Biochemist: The target is the bacterial transcriptional activator HxlR: MDKYCQLAQIGYQKFEKVVDILGGKWKLRILYFLGLHRVLRYSELKKLLTPITHKMLSMQLRELEHSGIIIRTEYPQVPPKVEYSISPKGKALMPIFEEMANWIVTYESENQ

The starting binder is a nanobody, numbered sequentially along its chain: EVQLVESGGGLVQAGGSLRLSCVASGITSNLDFMAWYRQPPGNERDWVATIHNDAEVYADSVKGRFTVSRDNAKNTLYLQMNSLEPEDTATYYCWDPLRNIWGQGTLVTVSS

Folding the sequences together gives this model.
């Protein structure tokens, strides 16, 4: 079976796009906590992701929003409330994350 | 074998307080990432609170009334519930996200 043809068929540019959208230390961690909690405020994400800096968290959230993976919702109230949630596009990643977890169970299962 | 056992549930009048405990057995590390969920009668499990390292985050419905804490020496997670309302009636579960292990639950009934 020629499994390497599947990667060649995808092309490097699409693979690189996945890295650009989801890569780095923080983006998958952000998505994990948004998946668990459905909606979180900036300060709650900051606490959960310690020791992330404000600059880094702000940048990661802007990038995820730009890619359409999360939704930033601002409520016009006093004081202003800003919340983050996973978009339908972001939710489509959940089966992929499940397969990644299955891979970890398969190859990192030390108690079997 | 890792197990989570909740206790401290019961019948309480509105405005009252309860302290739930979740004892973890078979864990050799700290309870650095733990959560409380609740399942009201006839409804889905809803997130209540998460503790991750030194961060505590709460669902809006319980903020200011509930406090999560832990005692690593006793391998115990706590949920202090104050100013209880009938809407808090539910089976409360502790959850270890790292091991994906749930406790059996403890029933809290808040009467008007």
């Amino acid at each position: 079976m020629d499994k390497y043809c599947q990667l060649a068929q995808i092309g490097y540019q699409k693979f690189e796009k996945v890295v650009d959208i989801l890569g780095g230390k923080w983006k998958l961690r952000i998505l994990y906590f948004l998946g668990l909690h459905r909606v979180l405020r900036y300060s709650e994400l900051k606490k959960l992701l310690t020791p992330i800096t404000h600059k880094m968290l702000s940048m990661q959230l802007r990038e995820l929003e730009h890619s359409g993976i999360i939704i930033r919702t601002e409520y016009p109230q006093v004081p202003p409330k800003v919340e983050y949630s996973i978009s339908p596009k972001g939710k489509a990643l959940m089966p992929i994350f499940e397969e990644m977890a299955n891979w970890i169970v398969t190859y990192e299962s030390e108690n079997q | 074998e890792v197990q989570l056992v909740e206790s401290g549930g019961g019948l309480v009048q509105a405005g009252g307080s309860l302290r739930l405990s979740c004892v973890a057995s078979g864990i050799t590390s700290n309870l650095d990432f733990m959560a409380w969920y609740r399942q009201p009668p006839g409804n889905e499990r809803d997130w209540v609170a998460t503790i991750h390292n030194d961060a505590e985050v709460y669902a809006d419905s319980v903020k200011g009334r509930f406090t999560v804490s832990r005692d690593n020496a006793k391998n115990t997670l706590y949920l202090q519930m104050n100013s209880l309302e009938p809407e808090d009636t539910a089976t409360y579960y502790c959850w270890d996200p790292l091991r994906n292990i749930w406790g059996q639950g403890t029933l809290v009934t808040v009467s008007s």

How does it sit?

Structural biologist: Against a mostly helical patch. Binder F33, in CDR1, rests on target Y32 and F33, and binder Y37 and W95 meet target L36. Binder W47 and T50 hydrogen-bond to target H37, while more of CDR2 covers target E44, K47 and L48. Framework D60 and K63 form salt bridges with target R41 and E44, respectively. Every structure and binding outcome here is computed, not measured.

Biochemist: Binder A55, in CDR2, packs on target K47, and P97, in CDR3, grazes target Y32. Do A55->L and P97->A weaken or strengthen binding?

Structural biologist: They weaken it, by prediction. The variant has no reliable pose, so its contacts are unknown, but leucine may be too bulky at 55.

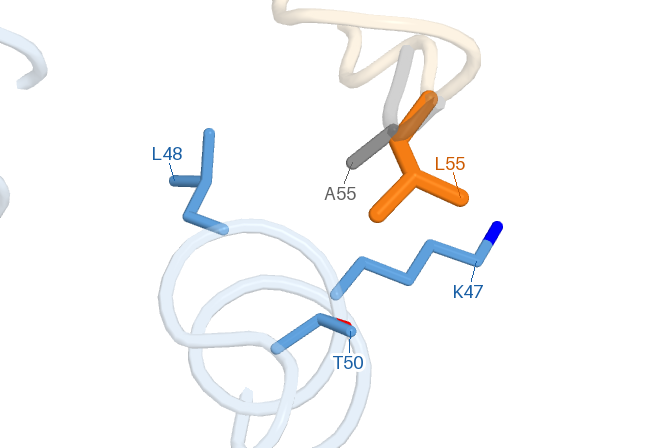
A55->L near target K47, L48 and T50, with the old side chain gray, the new one orange and target residues blue. Throughout, dashed lines are the polar contacts of just the one model drawn; the description keeps to bonds found in a majority of the models.

Biochemist: At the same two contacts, would you keep or drop A55->L with P97->M?

Structural biologist: Drop it; predicted binding suffers. Placement is again uncertain, and a longer side chain at 97 brings no rescue.

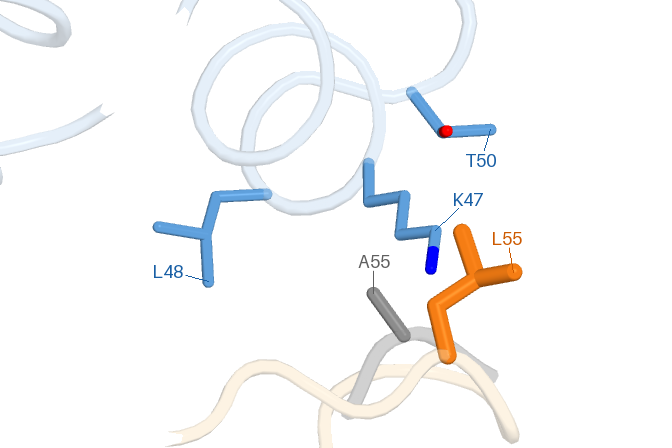
A55->L with target K47, L48 and T50.

Biochemist: In CDR2, T50 packs on and hydrogen-bonds to target H37, and H52 bonds to the backbone of target L48. Do T50->V and H52->V reduce binding?

Structural biologist: Yes, in the model. No clear pose emerges. Valine's side chain can make neither hydrogen bond, which may explain the loss.

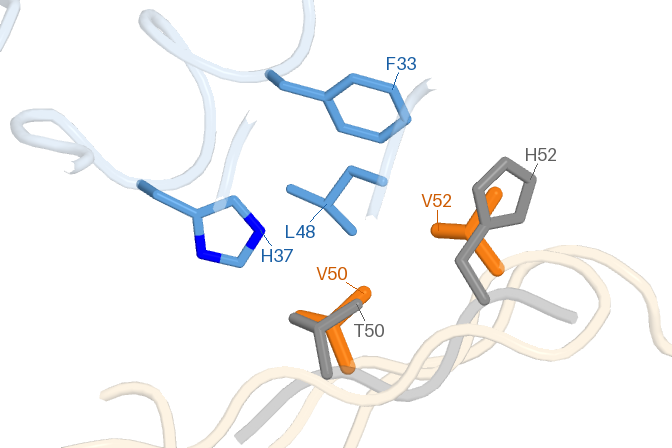
T50->V and H52->V with target F33, H37 and L48.

Biochemist: Back beside target K47 and Y32, does the variant with A55->Y and P97->L hold on as well as the parent?

Structural biologist: No, it is expected to hold less well. Its position is unresolved; an aromatic ring may crowd the spot where alanine fits.

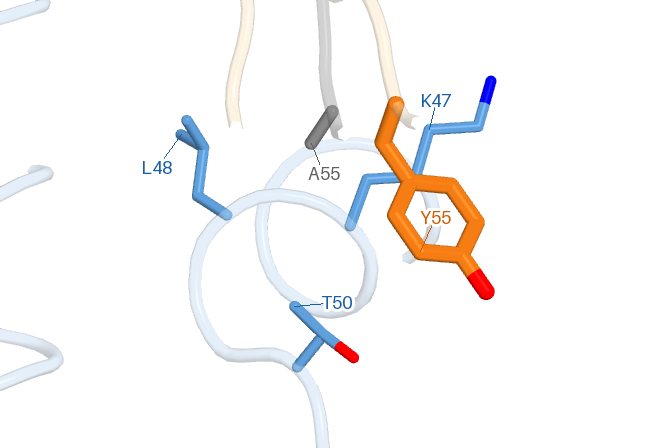
A55->Y with target K47, L48 and T50.

Biochemist: After T50->S and A55->P, at the contacts with target H37 and K47, does it bind more or less avidly?

Structural biologist: Less avidly, the prediction suggests, with no dependable pose. Serine keeps the hydroxyl but loses a methyl, and proline constrains the backbone; either could matter.

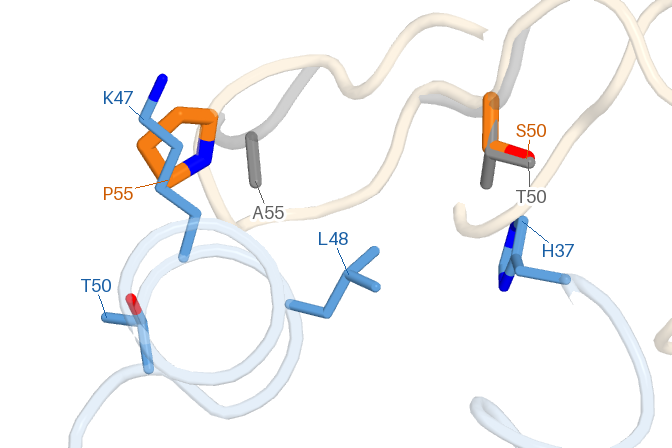
T50->S and A55->P laid onto the parent's pose, with target H37, K47, L48 and T50.

Biochemist: V57, in CDR2, packs on target E44 and L48, and W95, in CDR3, on target L36. Do V57->S and W95->Y weaken or strengthen binding?

Structural biologist: They weaken computed binding and leave the placement unclear. Both shrink a nonpolar surface that presumably covers a target leucine.

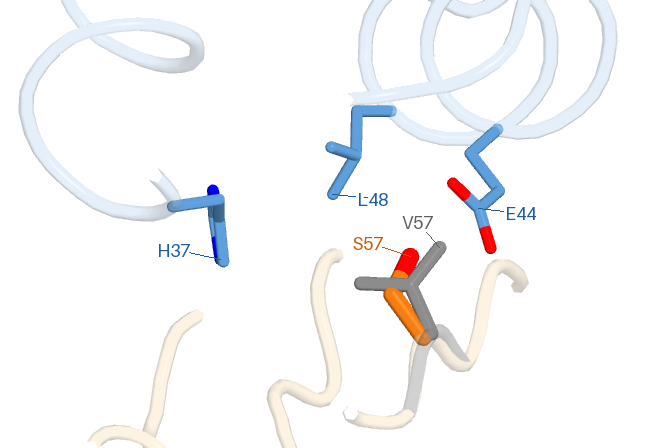
V57->S laid onto the parent's pose, with target H37, E44 and L48.

Biochemist: Binder F33 lies on target Y32 and F33, and H52 bonds to target L48. Keep or drop F33->L with H52->Y?

Structural biologist: Either way; predicted binding hardly shifts, and the parent stays. The pose is too uncertain to say whether the mutations are neutral or cancel out.

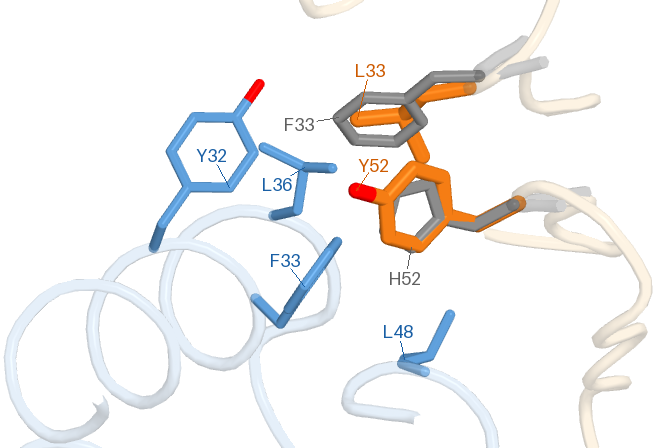
F33->L and H52->Y with target Y32, F33, L36 and L48.

Biochemist: At those same contacts, do F33->L and H52->L reduce binding?

Structural biologist: Yes, according to the prediction, again without a firm pose. Only position 52 differs from the previous variant, so tyrosine seems to suit it better than leucine.

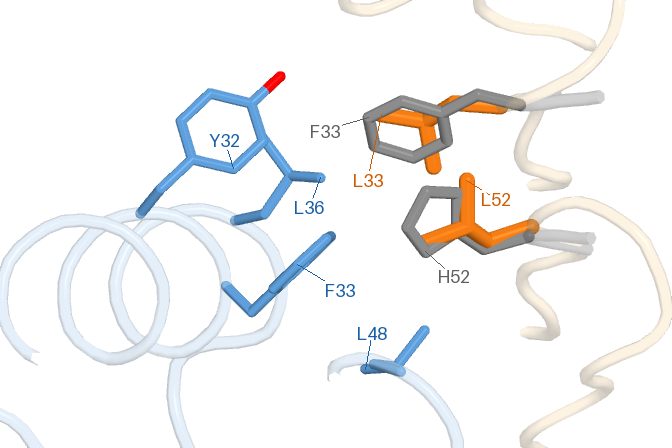
F33->L and H52->L with target Y32, F33, L36 and L48.

Biochemist: T50 bonds to target H37, while E56, also in CDR2, only brushes target K47. With T50->I and E56->M, does it hold on as well?

Structural biologist: No, the modelled hold is weaker and the pose unsettled. Losing threonine's hydroxyl is a plausible cause, though a negative charge near the target lysine goes too.

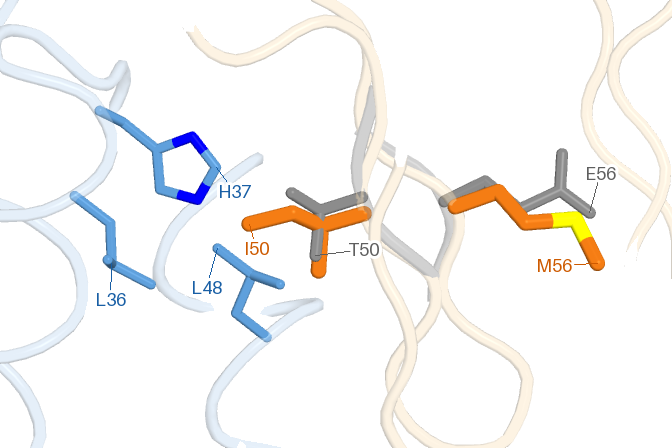
T50->I and E56->M with target L36, H37 and L48.

Biochemist: After F33->M and T50->I, facing the target's aromatic pair and H37, is binding more or less avid?

Structural biologist: Less avid, as computed. There is no trustworthy pose, but the hydroxyl is missing again, and a flexible methionine replaces a flat ring.

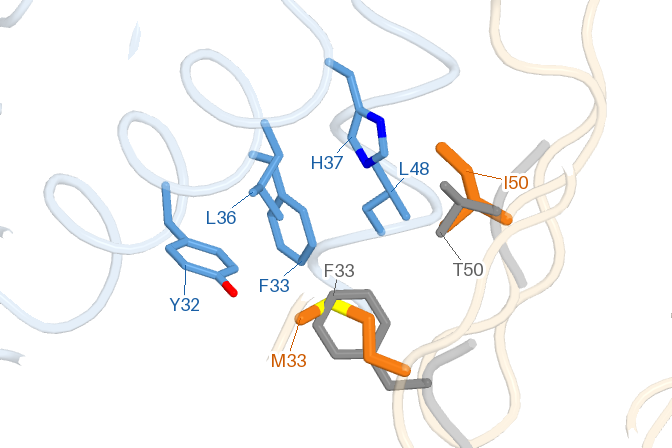
F33->M and T50->I with target Y32, F33, L36, H37 and L48.

Biochemist: Do T50->V and A55->L, at target H37 and K47, weaken or strengthen binding?

Structural biologist: The prediction is weaker binding, with no definite placement. Valine mimics threonine's shape without its hydrogen bond, but the added bulk at 55 is equally suspect.

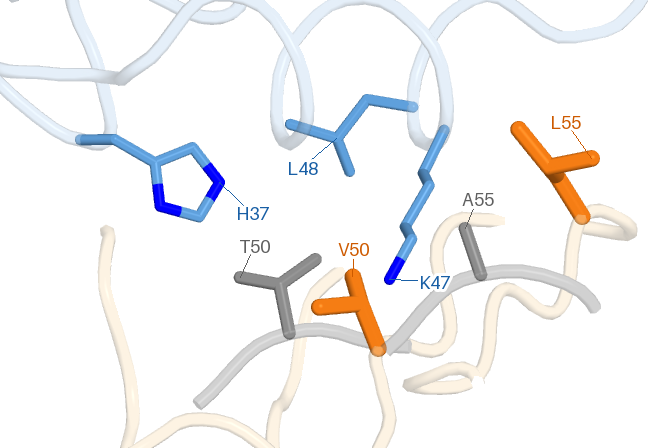
T50->V and A55->L with target H37, K47 and L48.

Biochemist: Y58, in CDR2, skims target E44. Keep or drop Y58->R together with T50->K at target H37?

Structural biologist: Drop it; binding is expected to suffer. The pose is unclear, and a long, charged lysine probably fits poorly where compact threonine meets the histidine.

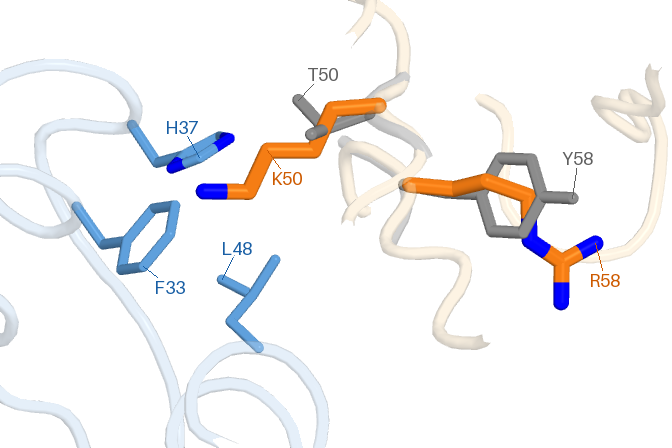
T50->K and Y58->R laid onto the parent's pose, with target F33, H37 and L48.

Biochemist: H52 bonds to target L48's backbone, and P97 grazes target Y32. Do H52->Y and P97->D reduce binding?

Structural biologist: No, they increase predicted binding, and this becomes the parent. Y52 trades the hydrogen bond for packing on target F33 and L48, while D97 hydrogen-bonds to target Y32. Binder F33 also gains target L36, and A55 gains target L48. A larger ring on a nonpolar patch and an acceptor for the target tyrosine could both help.

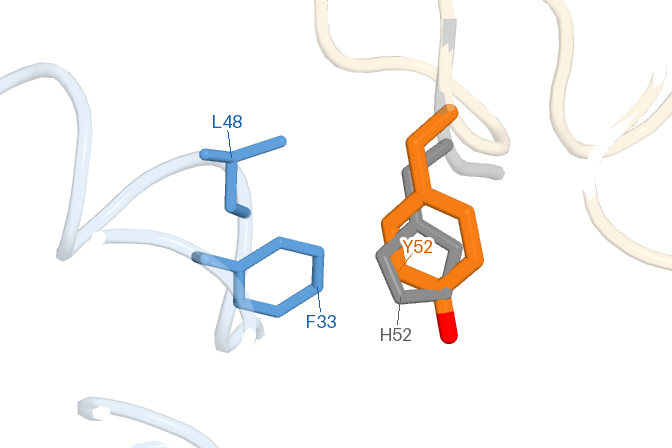
H52->Y with target F33 and L48.

Biochemist: Binder F33 now packs on target Y32, F33 and L36, and T50 still bonds to target H37. With F33->L and T50->N, does it hold on as well?

Structural biologist: No, far less well in the model, and no convincing pose remains. Asparagine is polar, but may lack the geometry that lets threonine both pack and bond.

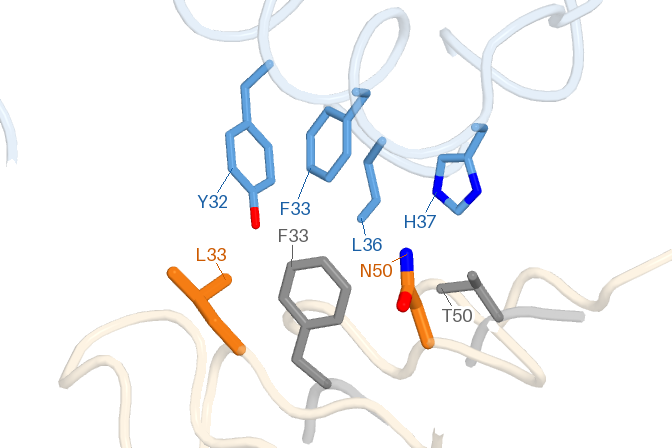
F33->L and T50->N with target Y32, F33, L36 and H37.

Biochemist: Pair F33->L, at those three target residues, with V57->I, where valine packs on target E44 and L48. More or less avid?

Structural biologist: More avid, the prediction suggests, so both carry forward. I57 keeps valine's contacts and reaches target H37. L33 only grazes its three partners, and binder Y37 loses its bond to target L36's backbone. Isoleucine's extra carbon is the likelier source of the gain, though it isn't tested alone. This also points to T50->N as the previous variant's problem.

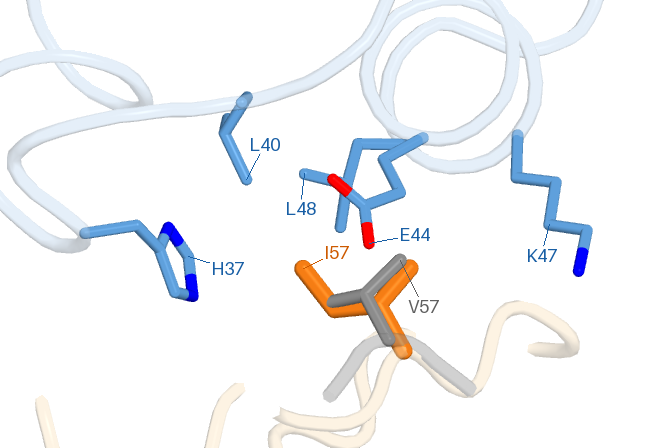
V57->I with target H37, L40, E44, K47 and L48.

Biochemist: E56 brushes target K47, and L98, in CDR3, has no consistent target contact. Do E56->I and L98->N weaken or strengthen binding?

Structural biologist: They strengthen computed binding, giving a new parent. I56 still only brushes target K47, and N98 makes no lasting contact. Binder L33 now packs on target F33, while A55 loses target L48. The contacts don't really explain the gain.

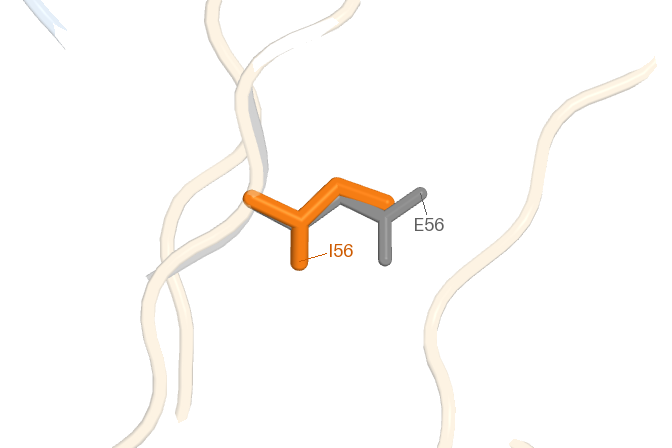
E56->I, with no target residue close enough to be drawn.

Biochemist: A55 packs on target K47, and I57 on target H37, E44 and L48. Keep or drop A55->E with I57->Y?

Structural biologist: Drop it; predicted binding falls sharply, and the placement becomes uncertain. Glutamate could in principle pair with the lysine, but both new side chains may be too large here.

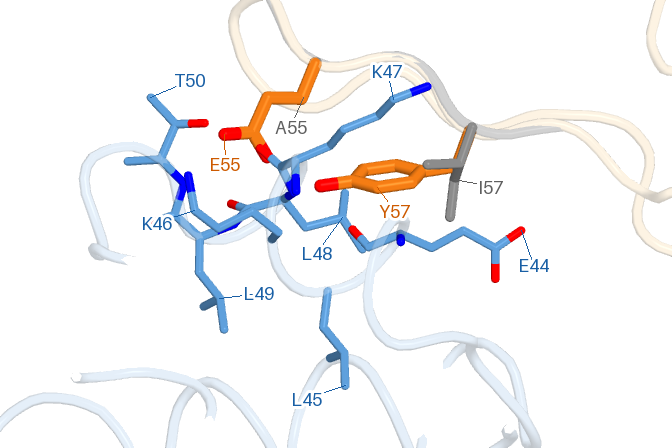
A55->E and I57->Y laid onto the parent's pose, with target residues E44 through T50.

Biochemist: T50 bonds to target H37, and Y58 skims target E44. Do T50->R and Y58->H reduce binding?

Structural biologist: Yes, greatly, by prediction. R50 packs on target H37 without the hydrogen bond, and H58 still only skims target E44. Binder D46 gains a salt bridge with target R38, but binder D60 nears the like-charged target E44, and L33 loses its packing on target F33. Arginine may be nudging the interface out of alignment.

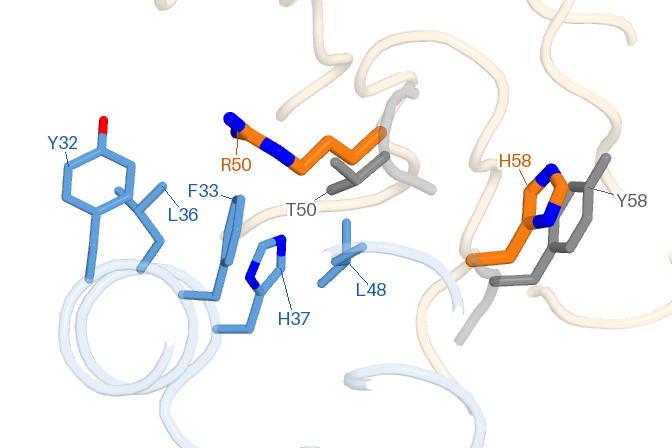
T50->R and Y58->H with target Y32, F33, L36, H37 and L48.

Biochemist: I57 covers target H37, E44 and L48, and W95 covers target L36. With I57->N and W95->Y, does it hold on as well?

Structural biologist: No, it is expected to hold far less well, with no reliable pose. As with serine at 57, a polar side chain probably covers this patch poorly, but W95->Y accompanies both and may share the blame.

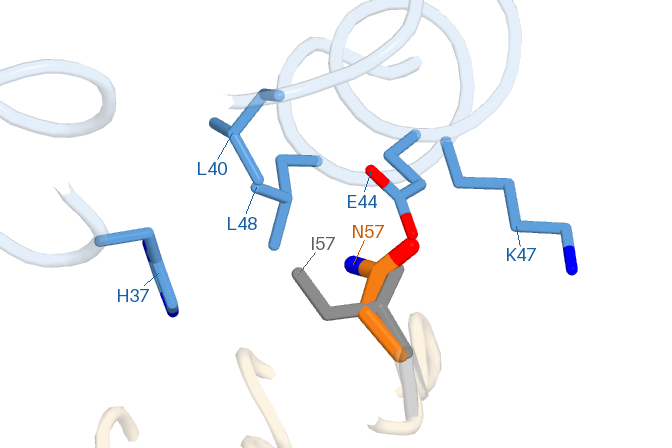
I57->N laid onto the parent's pose, with target H37, L40, E44, K47 and L48.

Biochemist: Which design is best overall?

Structural biologist: The one carrying F33->L, H52->Y, E56->I, V57->I, P97->D and L98->N: EVQLVESGGGLVQAGGSLRLSCVASGITSNLDLMAWYRQPPGNERDWVATIYNDAIIYADSVKGRFTVSRDNAKNTLYLQMNSLEPEDTATYYCWDDNRNIWGQGTLVTVSS

Its predicted binding is far better than the start's, with moderate confidence in the interface.

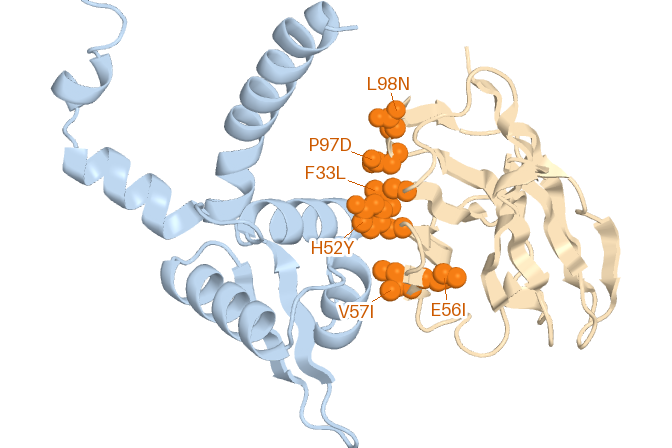
The final complex, target pale blue and binder pale orange, with side chains that differ from the start as orange spheres.

Biochemist: What does this target want from a binder?

Structural biologist: The predictions favor nonpolar cover with a few well-placed polar contacts. On the binder, that means tyrosine at 52 over target F33 and L48, isoleucine at 57 over target H37, E44 and L48, and tryptophan at 95 on target L36. Leucine suffices at 33, against target F33. Threonine at 50 bonds to target H37, with W47 packing alongside, and aspartate at 97 bonds to target Y32. Binder D60 and K63 keep their salt bridges to target R41 and E44, and a small alanine at 55 suits target K47.

The predictions argue against replacing binder T50, enlarging A55, putting valine or leucine at 52, using polar or aromatic residues at 57, or shrinking W95. Since the mutations all come in pairs, each single-position preference remains an inference.